The target is a DinB family protein from Algoriphagus.

Target sequence: MEHQLLEILKKSIRDQFGASIDMLENAVQTCPDSLWEKEKAFSNLTYHTLFFLDYYLTLQPIGFAAPAPFQHSEFEDNPPHEIFPKPEILNYLQSCKTKLGNLLSNFTEDLAQSRWINESKTMDFSLIEILLYNLRHVQHHVGQLNRMLRQSGIEAPDWVYRGKWENKL

Starting binder sequence: SRRRRRLEALLDELADLLRQPNIDVQAVIDVLRRLARTTRSPRRRRQFRANARTFREQGADYAAPRAFGLIDAFRRELAQ

Structure prediction before any mutation:
Amino acid sequence: MEHQLLEILKKSIRDQFGASIDMLENAVQTCPDSLWEKEKAFSNLTYHTLFFLDYYLTLQPIGFAAPAPFQHSEFEDNPPHEIFPKPEILNYLQSCKTKLGNLLSNFTEDLAQSRWINESKTMDFSLIEILLYNLRHVQHHVGQLNRMLRQSGIEAPDWVYRGKWENKL
Amino acid sequence: SRRRRRLEALLDELADLLRQPNIDVQAVIDVLRRLARTTRSPRRRRQFRANARTFREQGADYAAPRAFGLIDAFRRELAQ
Repeated sequence: MEHQLLEILKKSIRDQFGASIDMLENAVQTCPDSLWEKEKAFSNLTYHTLFFLDYYLTLQPIGFAAPAPFQHSEFEDNPPHEIFPKPEILNYLQSCKTKLGNLLSNFTEDLAQSRWINESKTMDFSLIEILLYNLRHVQHHVGQLNRMLRQSGIEAPDWVYRGKWENKL
Repeated sequence: SRRRRRLEALLDELADLLRQPNIDVQAVIDVLRRLARTTRSPRRRRQFRANARTFREQGADYAAPRAFGLIDAFRRELAQ
């Protein structure tokens, strides 16, 4: 893969996947504490979104589990048996941003040509495709979170045209 | 064992359905219910039934990522 194409790919992923994650963060920050705590639908959907964002960003996904302090696995139990406090969710979101940033910082030609395969091999994607799959899944649920805000009389955050990851952390 | 082979075949069927361009939600629910009826594990029975309810009540966008994870966990258990 030519160096120019690799840099275009890195920038495109950073800017657009970063934008979807920024939109997720904005929805969480906009959600008032009363809505976050009242019916858990918002917080449970946010955790679901972060759990799979984290999972699909994990290059060796065998044995995947959410990081401390979370114990709930989206793979096994439904509904969640724990509470998802907003500050801990925002910390988890920051860890996912860091994980994507590290992946892009180490984005060699070999990595770009690699595969993402889950434990049972029922999912088998190129790295590029699982990044797009992941972006699509995050953005899909951001739409649902913004819908929940509007249904509660809250103005949803604006559209993010491009992520601002190089200039601010 | 015959039960183990049947469970493995049902997990294969579930994975095939989940990978279709358009997920047949009712077919997925039916396979999940068959898995629940076939396993001797009360924990796995509850998980398969819960995933089937999630497909029905919340949709495949929420339930399908979980279903792939259930396949991983249960295949690991069956391999022991």

No experiment stands behind these structures or binding outcomes; all are computed predictions.

## Variant 1

Is the binder edit Gln47Asn an upgrade?

Prediction: Yes, an upgrade. In the binder's third helix, Gln47 only rests against Glu76 in a target loop. Asn keeps that contact and adds a hydrogen bond to the Glu76 backbone, suggesting that the shorter amide fits the loop better. Binder Arg66 also gains contact with target His48. This variant becomes the current lead.

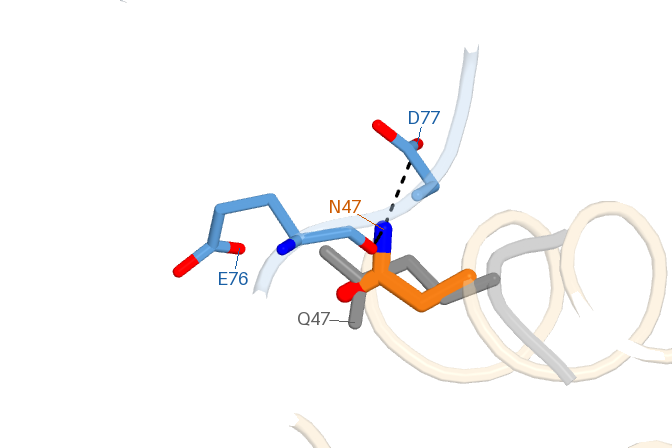
Gln47Asn beside target Glu76 and Asp77, with the old side chain gray, the new one orange and target residues blue. Throughout, dashed lines are the polar contacts of just the one model drawn; the text goes by what most predictions agree on, which may be fewer bonds.

## Variant 2

Do Arg46Met, Asp61Glu and Asp72Lys together help or hurt?

Prediction: They hurt badly, leaving no reliably modelled complex. In the lead, Arg46 has no lasting target contact, but two aspartates in the binder's fourth helix do. Asp61 hydrogen-bonds to target His140 and Gln144, and Asp72 to target Tyr55 and Ser120. Lengthening one and reversing the other's charge could each disrupt those bonds.

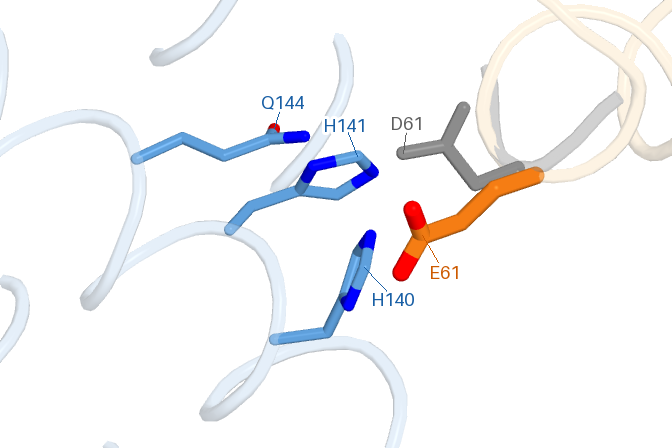
Asp61Glu overlaid on the lead's pose, near target His140, His141 and Gln144.

## Variant 3

Should Ala50Leu bind the target worse than the current lead?

Prediction: No, about the same. Ala50, in the third helix, only grazes target Asp77 and Asn78, while Leu reaches far enough to pack against target Asn78 and Pro79. Extra contact with this largely polar loop seems to be worth little, and Ala stays.

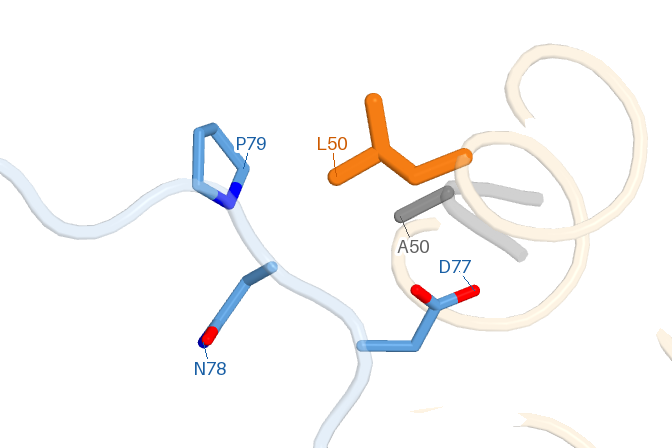
Ala50Leu near target Asp77, Asn78 and Pro79.

## Variant 4

Is the pair Tyr62Arg and Pro65Ile an upgrade?

Prediction: No, a large downgrade. These fourth-helix residues face target helices, with Tyr62 against Leu45 and His48, and Pro65 against Phe52. Arg62 retains only His48, and binder Arg66 loses its own contact with that histidine. Ile65 touches more of the target, adding His48, Tyr133 and His137. Losing the aromatic cover over Leu45 may be costly, or the branched Ile may fit poorly; the pair cannot tell us which.

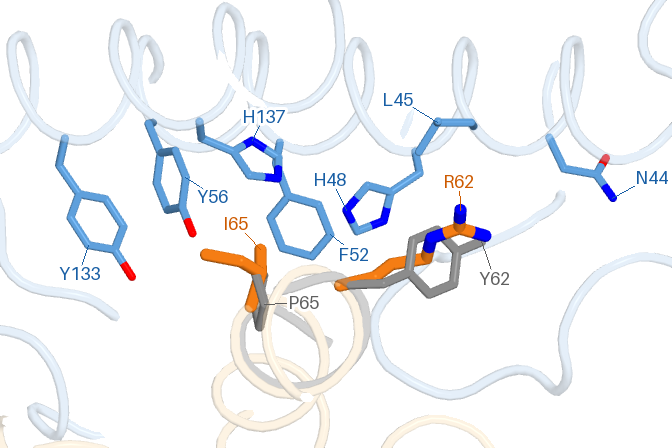
Tyr62Arg and Pro65Ile among target Leu45, His48, Phe52, Tyr133 and His137.

## Variant 5

Do Arg44Phe and Asn51Met help or hurt?

Prediction: They help. Both lie in the third helix. Position 44 trades a salt bridge with target Glu76 for packing against it, while position 51 has no persistent target contact before or after. Binder Asn47 shifts its backbone hydrogen bond from target Glu76 to Asp77, and binder Arg66 gains one to the backbone of target Glu74. The loop may sit more comfortably, though neither edit can be credited alone. Both enter the current lead.

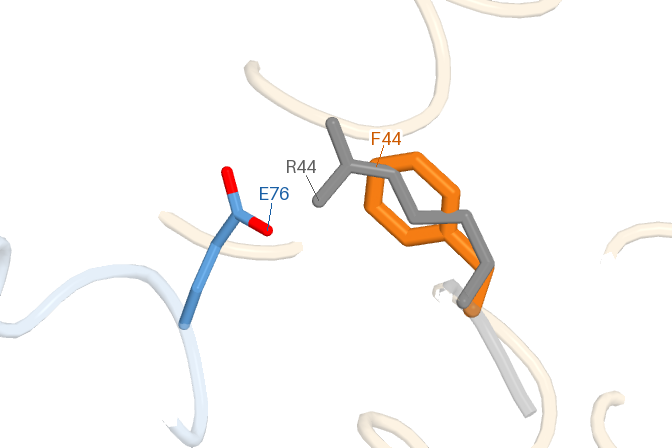
Arg44Phe beside target Glu76.

## Variant 6

Should Asp72Lys on its own bind worse than the current lead?

Prediction: Yes, far worse, with no dependable binding pose. Asp72 sits near the like charge of target Glu119, so a positive residue looks attractive. But Asp72 also hydrogen-bonds to both the side chain and backbone of target Ser120, and Lys cannot accept hydrogen bonds as a carboxylate does. Those bonds probably outweigh the repulsion, and this edit could suffice to explain variant 2.

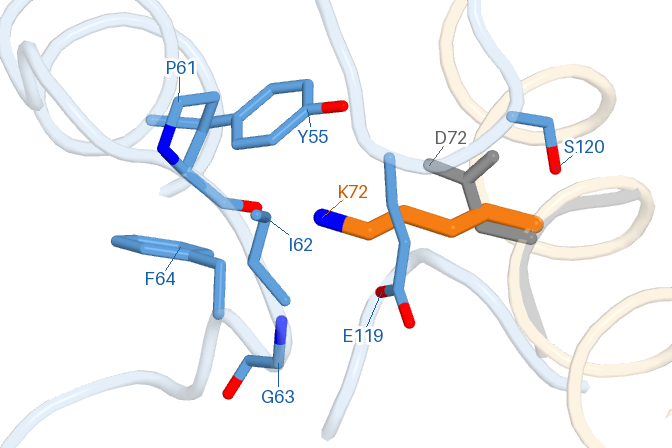
Asp72Lys overlaid on the lead's pose, near target Tyr55, Glu119 and Ser120.

## Variant 7

Is the combination of Asn47His, Tyr62Asn and Arg75Gln an upgrade?

Prediction: No, a steep downgrade. His47 still touches target Glu76 but loses the hydrogen bonds Asn makes to Glu76 and the Asp77 backbone. Binder Phe44 also loses contact with Glu76. The small Asn62 scarcely reaches target Leu45 and His48, where Tyr packs. Gln75 turns a glancing contact with target Ser120 into a firmer one, which apparently cannot offset two weakened patches.

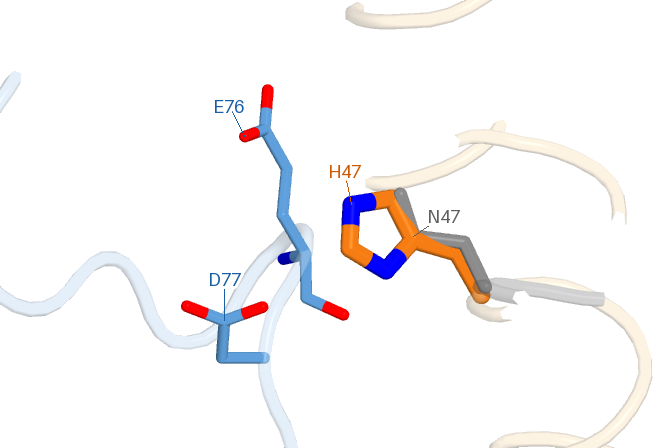
Asn47His beside target Glu76 and Asp77.

## Variant 8

Do Asn47Asp and Ala50His help or hurt?

Prediction: They hurt greatly, and the complex cannot be placed with confidence. Asp47 would replace an amide that donates hydrogen bonds with a negative charge beside target Glu76 and Asp77. Ala50 rests on target Asp77 in this lead, so His might crowd the loop. Since the bulky Leu was tolerated at 50 earlier, the charge at 47 is the likelier cause.

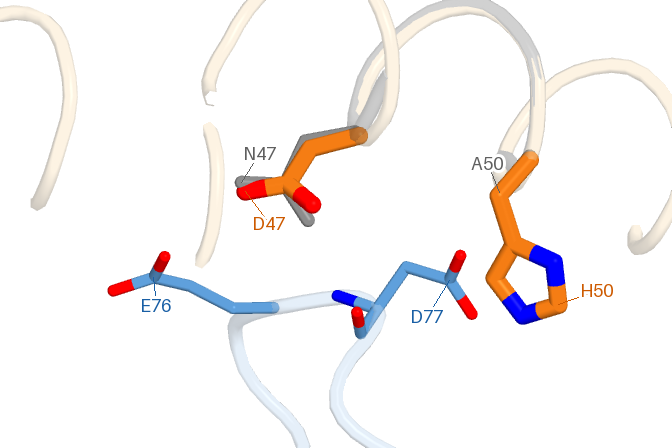
Asn47Asp and Ala50His overlaid on the lead's pose, near target Glu76 and Asp77.

## Variant 9

Should Pro65Ile with Gly69Phe bind worse than the current lead?

Prediction: Yes, much worse, with no trustworthy pose. Pro65 packs against target Phe52, and Gly69, one helical turn along, just brushes target Phe75. Larger side chains here may hold the fourth helix away from the target. Both variants containing Ile65 fare badly, but each carries another edit.

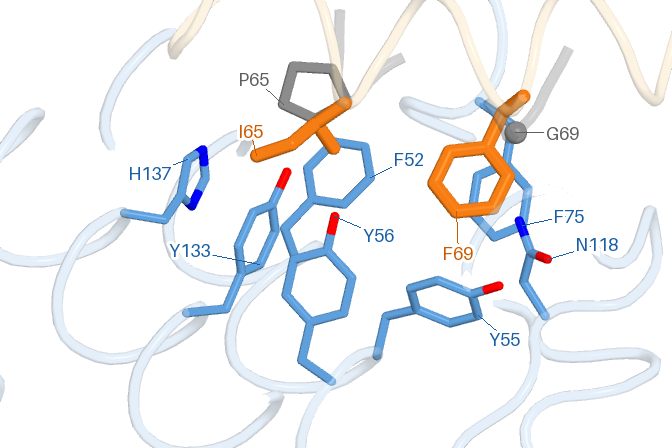
Pro65Ile and Gly69Phe near target Phe52, Tyr55, Tyr56 and Phe75.

## Variant 10

Is the pair Leu17Ile and Ala64Gln an upgrade?

Prediction: No, more of a sidegrade. Neither position 17, in the first helix, nor position 64, in the fourth, holds a steady contact with the target before or after, which probably explains the indifference. The lead is unchanged.

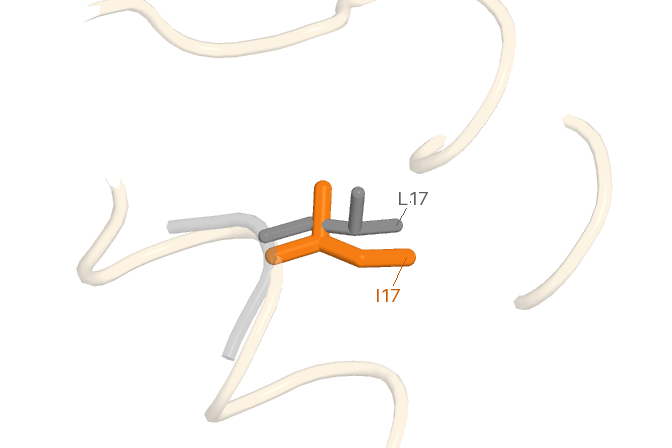
Leu17Ile, with no target residue close enough to be drawn.

## Variant 11

Do Arg66Met, Ile71His and Ala73Val help or hurt?

Prediction: They help. All three lie in the fourth helix. Met66 gives up Arg's salt bridge and backbone hydrogen bond with target Glu74, but still packs against target His48, Phe52 and Glu74 and adds Asn78. Val73 keeps Ala's contact with target Glu76 and reaches Phe75. His71, like Ile, only skims target Ser120 and Thr122.

Binder Phe44 loses its packing on target Glu76, and Asn47 and Ala50 lose theirs on Asp77. Nonpolar contact with the target's aromatic rings plausibly outweighs these losses, although no edit is isolated. All three join the current lead.

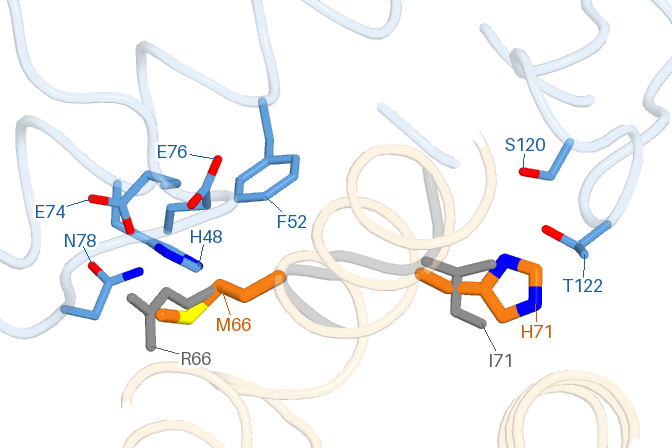
Arg66Met and Ile71His with target His48, Phe52, Glu74, Asn78, Ser120 and Thr122.

## Variant 12

Should Asp61Gln, Met66Arg and Arg76Asn together bind worse than the current lead?

Prediction: Yes, worse. Gln61 still touches target His140 but loses Asp's hydrogen bonds to His140 and Gln144. Asn76 gives up Arg's salt bridge with target Glu119. Arg66 forms salt bridges with target Glu74 and Asp77, plus backbone hydrogen bonds, and binder His71 gains a hydrogen bond to target Ser120. These gains seemingly fail to repay the losses at 61 and 76, though Arg66 may itself carry a cost.

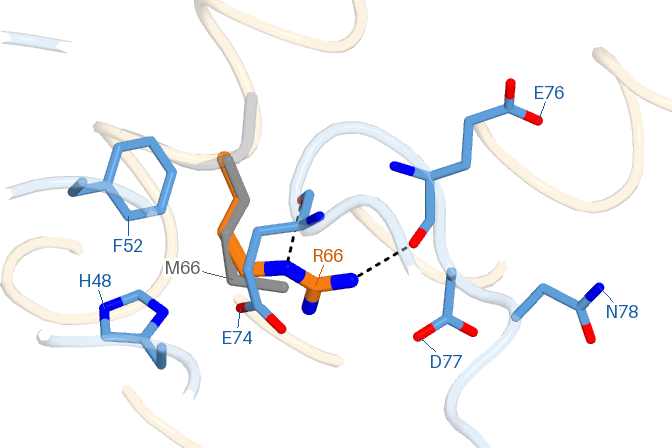
Met66Arg near target His48, Phe52, Glu74, Asp77 and Asn78.

## Variant 13

Is Asp72Glu an upgrade?

Prediction: No, a sidegrade. Glu keeps the hydrogen bond to the backbone of target Ser120 and loses the one to its side chain, while adding bonds to target Tyr55 and the Glu119 backbone. Set beside the Lys result, this suggests that the site wants a carboxylate and accepts either length. Asp stays.

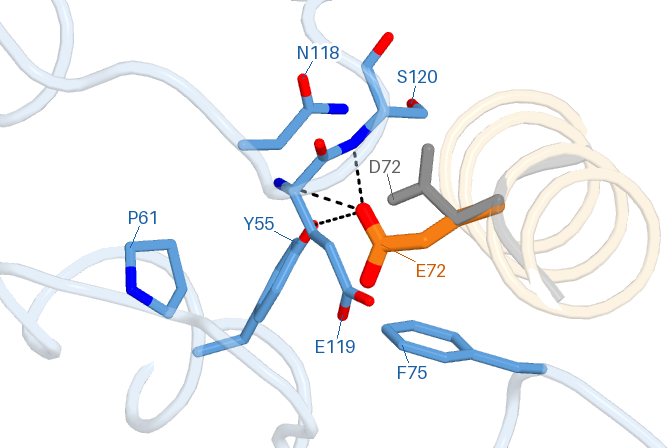
Asp72Glu near target Tyr55, Glu119 and Ser120.

## Variant 14

Do Arg19Ser, Asn47Tyr and Met66Arg help or hurt?

Prediction: They hurt severely, and no convincing pose emerges. Ser19, in the first helix, is probably too short to keep Arg's hydrogen bond to the backbone of target Thr122. Tyr47 puts a large ring where Asn bonds to target Glu76 and Asp77. Arg66 replaces Met's nonpolar packing, but earlier leads accommodate it, so suspicion falls mainly on the other two edits.

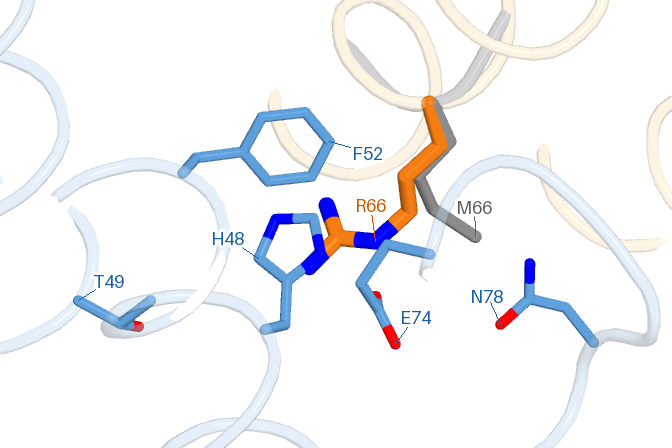
Met66Arg overlaid on the lead's pose, near target His48, Phe52, Glu74 and Asn78.

## Variant 15

Should Glu8Leu, His71Ile and Phe74Ala together bind worse than the current lead?

Prediction: No, about the same. Binder positions 8 and 74 have no regular target contact either way, and position 71 only grazes target Ser120 and Thr122 as His or Ile. This hints that His71 contributes little to the gain in variant 11. The lead stands.

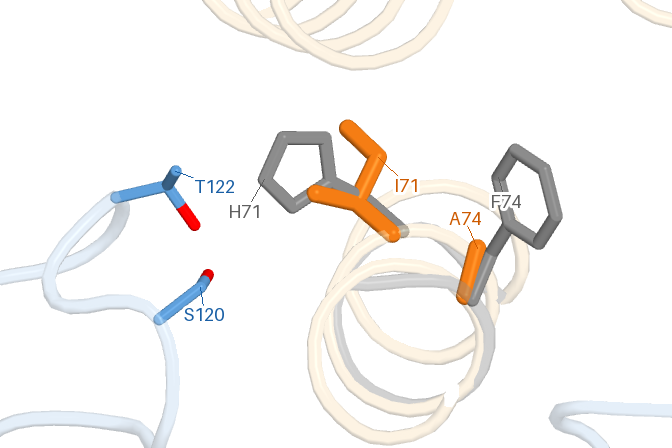
His71Ile and Phe74Ala, with target Ser120 and Thr122.

## What the target wants

The best design is variant 11, carrying Arg44Phe, Gln47Asn, Asn51Met, Arg66Met, Ile71His and Ala73Val. It is predicted to bind far better than the start, through a confidently modelled interface.

Final binder sequence: SRRRRRLEALLDELADLLRQPNIDVQAVIDVLRRLARTTRSPRFRRNFRAMARTFREQGADYAAPMAFGLHDVFRRELAQ

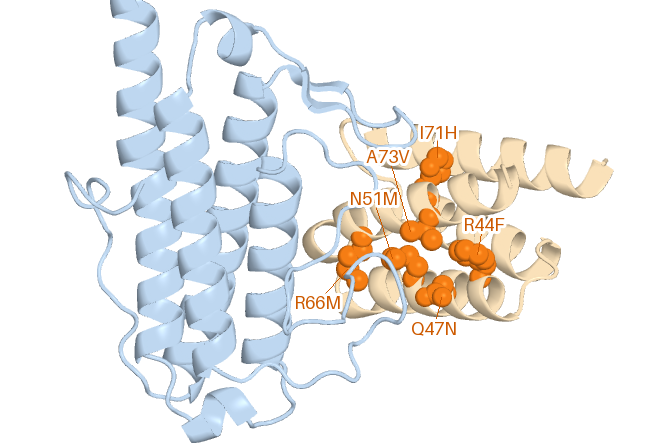
The whole final complex, with the target pale blue, the binder pale orange and side chains that differ from the start as orange spheres.

The predictions favor a fourth helix that combines nonpolar packing with polar anchors. Binder Tyr62 covers target Leu45 and His48, the compact Pro65 and flexible Met66 meet Phe52, Val73 meets Phe75, and Phe68, never edited, lies against Thr122 and Met123. Binder Asp61 bonds to target His140 and Gln144, and Arg76 pairs with Glu119. Position 72 is best served by Asp or Glu, accepting hydrogen bonds around target Ser120.

Elsewhere, the predictions favor a short neutral amide at binder position 47 for the target's Glu76 and Asp77, with Arg43 supplying a salt bridge to Glu76. Binder Ala15 and Arg19 hold target Thr122.

The clearest thing to avoid is Lys at 72, despite the nearby acid. Judging only from combined edits, the predictions also disfavor an acid or a ring at 47, replacing Asp61 or Tyr62, adding bulk at 65 and 69, and shortening Arg19 or Arg76.